# Side-chain changes in a minibinder against a cupin protein

The site on this Cupin type-2 domain-containing protein from Bacteroidota posed a mixed chemical problem. Its loops placed proline, methionine and aromatic rings beside glutamates and lysines, so a binder had to cover nonpolar surface while accommodating nearby charges.

Target sequence: MKIIAIDKVDKKKVEMEGAHGAWKQLPLGSSDGAPVYSFRVFTVEQGGNTPFHSHPYEHMNFIIEGQGVIVDETGDERSVKAGDFVLVNPGEKHQYKNISTDKVFRMICGVPKEFE

Starting minibinder, 72 residues: QSDAEKRRRAKEIVASFSPAEQAKWDRLYLAAYMANNDRELSAKTLLEMAERMLARVEAGKEVVMSNVYNYQ

In silico complex, binder last:
């Protein structure tokens, strides 16, 4: 069994093309012996964003803090805020943007462990 | 080593994997293909990816995407 506080998890900048002010933490994953799922935590700075991309795996998000938008393949923006759950299916093009001027935008991101 | 030789070697490596490992390879390759703008990987990148997965399998270590593929 593993218990870890998020403030004890190393934070790494997201270096993927198209990411701005995005940070990743891996509190629970393959190195812990997790058999199927990994949990990531993303923190998006004010005015920041994740890449606008698609991938062949799903992810499930829970918004921990702040508010922002998720952008779909048509460019439509949908609001998301703390307490919201989001499913992104395999192949769905998407981007998270922090539209706030004064709060970080943070989420849990559950993925198949091979894509942590 | 020519591109043809690299591709042949990568195929040999993948063929040596168990069925479960081959299934994982297929998912990792598809993710790399999509990250490469829906284009076939270069012979060099394909071989490196296969070699990195093989090394981790032989060491009894987890194989995850970031261990085998460098995003742009």
């Amino acid at each position: 069994m593993k218990i870890i506080a998020i403030d004890k998890v190393d934070k790494k900048k997201v270096e993927m093309e198209g990411a701005h002010g995005a940070w990743k933490q891996l509190p629970l994953g393959s190195s812990d012996g997790a058999p199927v799922y990994s949990f990531r935590v993303f923190t998006v700075e004010q005015g920041g964003n994740t890449p606008f991309h698609s991938h062949p795996y799903e992810h499930m998000n829970f918004i921990i803090e702040g508010q922002g938008v998720i952008v779909d393949e048509t460019g439509d923006e949908r609001s998301v805020k703390a307490g919201d759950f989001v499913l992104v299916n395999p192949g769905e093009k998407h981007q998270y943007k922090n539209i706030s001027t004064d709060k970080v935008f943070r989420m849990i991101c559950g993925v198949p462990k091979e894509f942590e | 080593q020519s591109d043809a030789e690299k591709r042949r070697r990568a195929k040999e490596i993948v063929a040596s994997f168990s069925p479960a490992e081959q299934a994982k390879w297929d998912r990792l390759y598809l993710a790399a293909y999509m990250a490469n703008n829906d284009r076939e990987l270069s012979a060099k990148t394909l071989l490196e990816m296969a070699e990195r997965m093989l090394a981790r399998v032989e060491a009894g270590k987890e194989v995850v995407m970031s261990n085998v593929y460098n995003y742009q």

All structures and binding effects described here were computed, not measured.

In the starting binder, helix 2 laid L30 on target P56, A31 on P56 and F115, and M34 along S54, H55 and P56. Binder L28 met target E114 and F115, and R27 formed a salt bridge with E114. Binder loop residues E62, V64 and M65 engaged target K113 to E116, while Y71 and Q72 reached target M16 and E17.

1. The mutant carrying A31L in helix 2 and Q72E at the C-terminus ranked worse than the starting design. It had no reliable bound position, so its contacts were unknown. Leucine may have crowded target P56 and F115, and glutamate may have repelled target E17, with which Q72 had shared a backbone hydrogen bond.

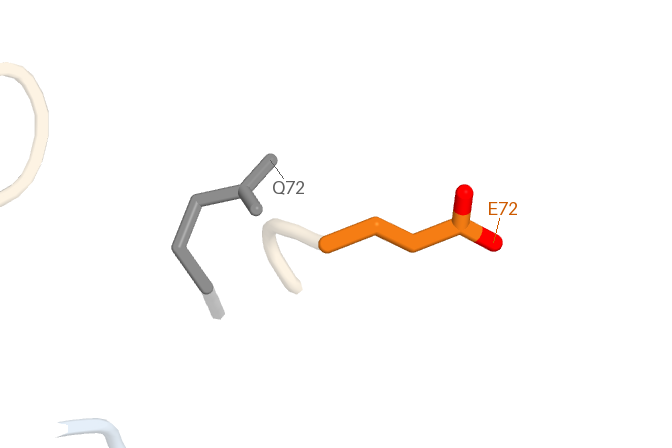
Q72E is overlaid on the earlier pose, old side chain gray and new orange, with no target residue (otherwise blue) near enough to draw. Dashes in these pictures mark polar contacts in a single prediction; the description keeps to bonds found in a majority of the models.

2. D26N in helix 2 with A43P in helix 3 scored below the running best, still the starting design. Neither original residue had steadily touched the target, and the mutant's placement was uncertain, so contacts did not explain the result. Proline, lacking an amide hydrogen, may have disturbed helix 3.

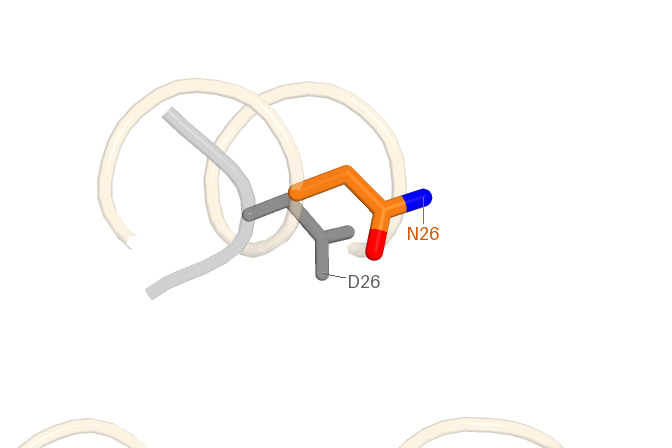
D26N is shown, with no target residue near enough to draw.

3. L28V and A31I, both in helix 2, gave a mutant predicted to bind more weakly. Both original residues had rested on target F115, and no dependable new arrangement emerged. Valine and isoleucine branch close to the backbone, which may have suited neither the helix nor its fit against that ring.

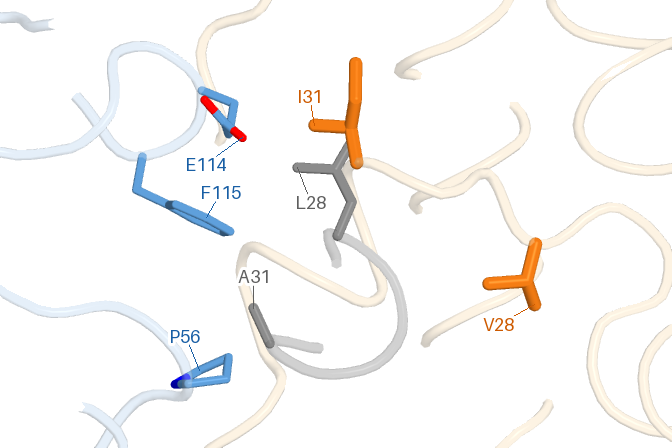
A31I and L28V are overlaid on the earlier pose beside target P56, E114 and F115.

4. The helix 2 combination R27Y, L28V and M34L was inferior by the score, and its binding geometry was unresolved. Tyrosine lacked the charge that had paired R27 with target E114. Branched leucine may also have followed target S54, H55 and P56 less closely than flexible methionine.

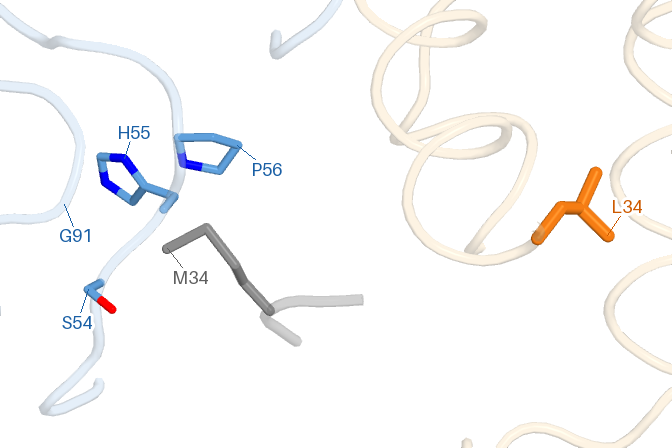
M34L is overlaid on the earlier pose beside target S54, H55, P56 and G91.

5. A31V in helix 2 with the loop change E62P was predicted to bind worse. Proline removed the carboxylate that had paired with target K113, while valine added bulk where alanine had met target P56 and F115. Either could have mattered, but the modelled complex was too uncertain to tell.

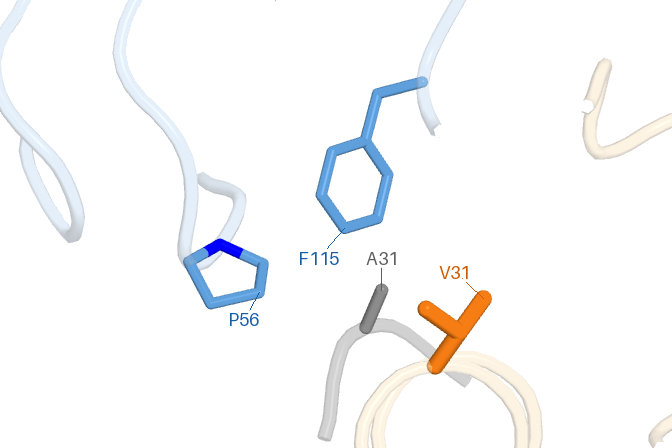
A31V is overlaid on the earlier pose beside target P56 and F115.

6. L30F in helix 2 and V64R in the loop together ranked worse, leaving no trustworthy contacts. L30 had lain against target P56, and V64 against target E114 and E116. Arginine might have seemed a match for those glutamates, but target K113 was also nearby.

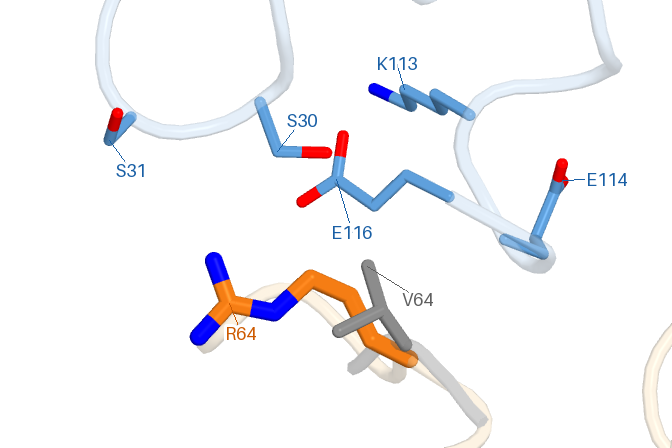
V64R is shown with target S30, K113, E114 and E116.

7. M34T in helix 2 with V64W in the loop scored below the running best and could not be placed reliably. Threonine was perhaps too short to span target S54 to P56 as methionine had, while tryptophan required much more room than valine beside target E114 and E116.

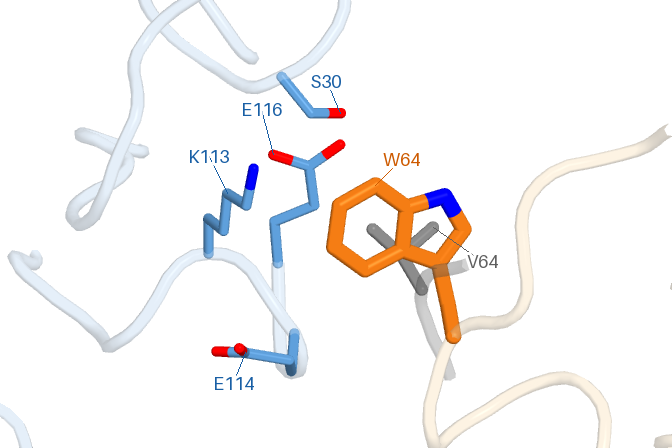
V64W is shown with target S30, K113, E114 and E116.

8. The helix 2 mutant R27K, L28K and A31G was predicted to bind more weakly. Its position on the target was unclear. K27 kept a positive charge, but K28 put another where leucine had covered target F115. Glycine removed the methyl group facing target P56 and F115 and may have loosened the helix.

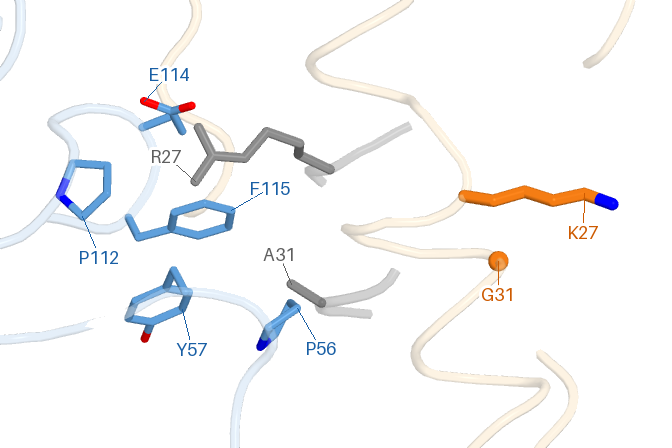
R27K and A31G are overlaid on the earlier pose near target P56, Y57, E114 and F115.

9. R27F and A31V in helix 2, joined by V64Y in the loop, were inferior by the score. All three residues had touched the target, and their replacements could not be located with confidence. Losing the salt bridge to target E114 and crowding target P56 were plausible causes.

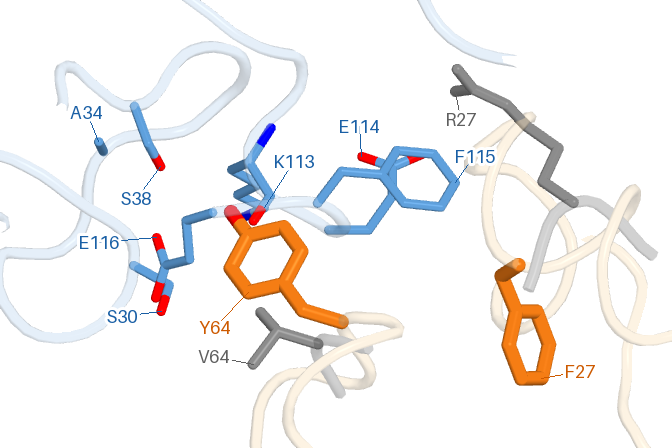
V64Y and R27F are overlaid on the earlier pose near target S30 and K113 to E116.

10. R27K, L28K and L30F, all in helix 2, ranked worse, with no well-defined complex. Lysine may have been a poor substitute for leucine against target F115, or phenylalanine an awkward neighbour for target P56. The changes were not separated.

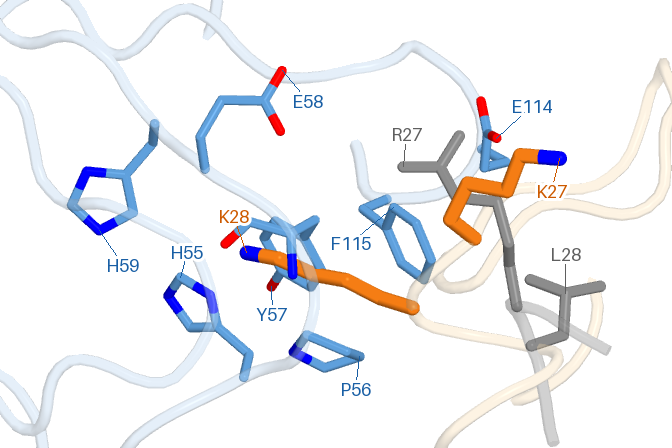
L28K and R27K are overlaid on the earlier pose near target P56, Y57, E114 and F115.

11. The loop mutant V64N and M65L was predicted to bind worse. M65 had leaned on target F115 and shared a backbone hydrogen bond with target E114. The new contacts were indeterminate, but polar asparagine and branched leucine may have seated this loop less snugly.

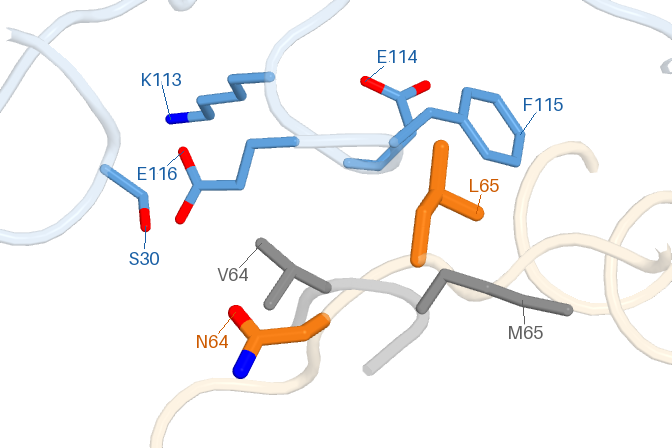
V64N and M65L are overlaid on the earlier pose near target S30 and K113 to E116.

12. R27Y and L28F in helix 2 with M65E in the loop scored below the starting design. No credible binding arrangement was found. The mutant removed a positive partner of target E114 and added a negative charge where methionine had covered target F115, both plausibly unfavorable.

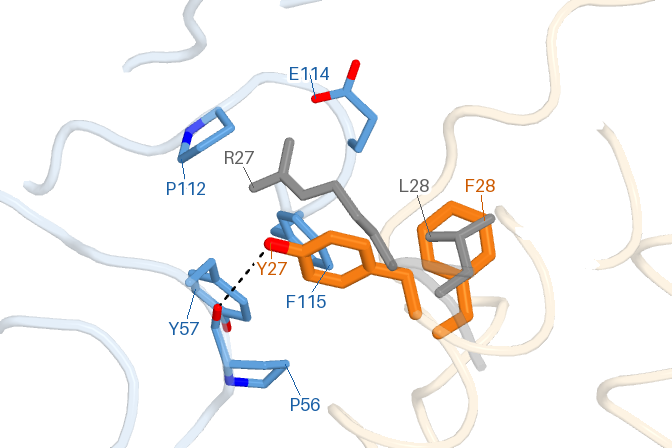
R27Y and L28F are shown with target P56, Y57, E114 and F115.

13. K11E in helix 1, A35S in helix 2 and R39K in the following loop ranked far better, and this mutant became the running best. None of the original residues had steadily touched the target, nor did E11. S35, however, lay against target M16, hydrogen-bonded through its backbone to target H53, and made a backbone-to-backbone bond with target S54. K39 formed a salt bridge with target E17. Elsewhere, binder A31 gained contact with target Y57, and binder N37 met target H53 and hydrogen-bonded to the backbone of F52. Because alanine has the same backbone as serine, and arginine the same charge as lysine, the gain probably reflected better seating of this whole segment. No single change could be credited.

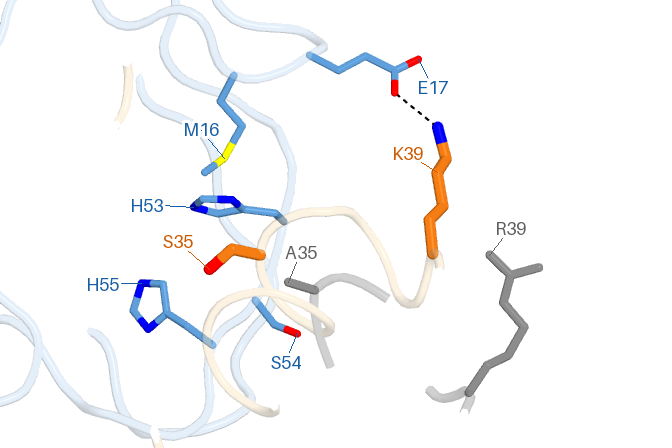
A35S and R39K are shown with target M16, E17, H53, S54 and H55.

14. Adding L30H in helix 2 and Q72I at the C-terminus gave a mutant predicted to bind more tightly, and both changes were carried forward. H30 rested on target P56 as leucine had, and binder R27 now also packed against target E114. In the preceding design, Q72 had only grazed target K12, K13 and E15. I72 instead brushed a patch that included target V14, M16, F42 and Y57. That more nonpolar surface may have suited isoleucine, although such faint contacts did not clearly explain the gain.

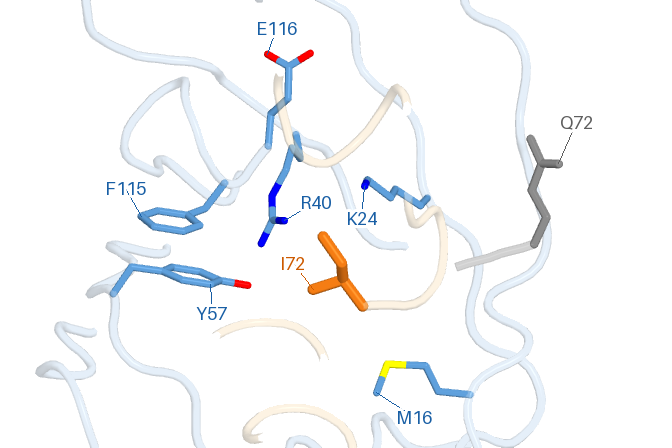
Q72I is shown, with the old binder laid onto the new pose, near target M16, K24, R40 and Y57.

15. N36R at the end of helix 2 with Y71L in the tail was inferior to the running best by the score and was not kept. N36 had lightly touched target M16, whereas R36 found no steady partner. Y71 had covered target E15 and M16. L71 instead met target Y57 and hydrogen-bonded through its backbone to target K24, while the backbone of binder I72 bonded to Y57. These new contacts may not have made up for the loss of the aromatic ring against M16.

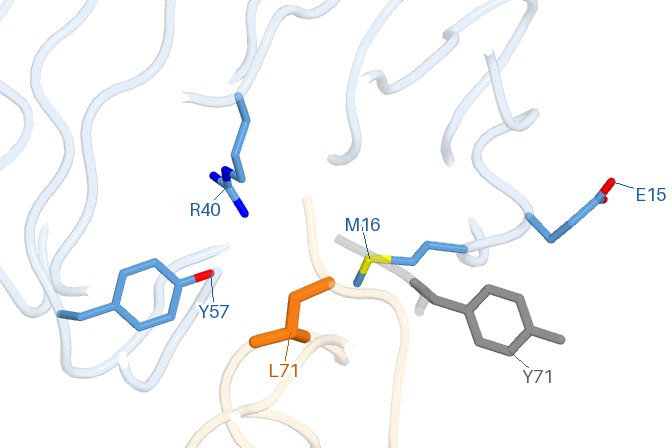
Y71L is shown with target E15, M16, R40 and Y57.

16. The adjacent loop changes V64Y, M65R and S66H scored far below the running best. Y64 retained valine's contacts with target S30, K113, E114 and E116. H66 kept serine's hold on target E116, adding a backbone bond there and contact with target L26. R65 preserved methionine's contacts and added hydrogen bonds to target Y57 and the backbone of F115 and E116, but brought its positive charge close to target K24 and R40. Meanwhile, binder L28 lost target E114, A31 lost Y57, and E62 lost its salt bridge to K113. Repulsion and these wider losses probably outweighed the added hydrogen bonds.

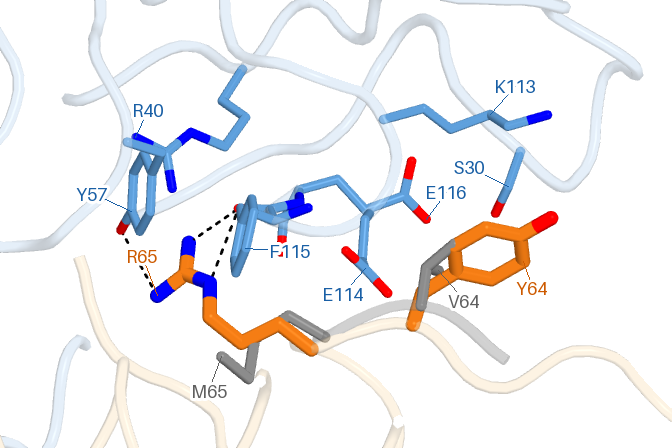
M65R and V64Y are shown with target S30, R40, Y57 and K113 to E116.

The best design overall was mutant 14, which carried K11E, L30H, A35S, R39K and Q72I. It ranked far better than the starting design, and its interface was predicted with confidence.

Final sequence: QSDAEKRRRAEEIVASFSPAEQAKWDRLYHAAYMSNNDKELSAKTLLEMAERMLARVEAGKEVVMSNVYNYI

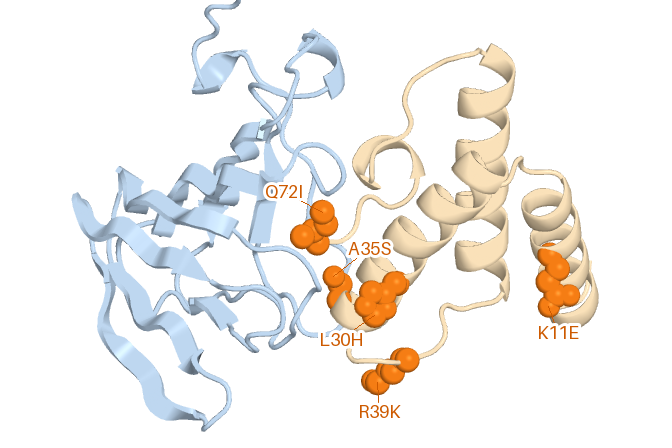
The final complex is shown with the target pale blue, the binder pale orange, and side chains that differ from the start as orange spheres.

The predictions favored a binder helix with a nonpolar face against target H55, P56, Y57 and F115: leucine at 28, a small alanine at 31 and flexible methionine at 34, with histidine accepted at 30. The large gain came with polar S35 and N37 hydrogen-bonding along target F52 to S54, and K39 pairing with target E17. Other complementary charges bordered the site, with binder K24 and R27 facing target E114 and binder E62 facing target K113. Toward the binder's C-terminus, the favored design kept compact V64, uncharged M65 on target F115, hydrogen-bonding S66 at target E116, and aromatic Y71 on target M16.

The predictions disfavored mutants that resized A31, replaced L28, M34, V64 or Y71, removed the charge at 27 or 62, or put either charge at 65. Every mutant combined several changes, so these preferences remained inferences for any single position.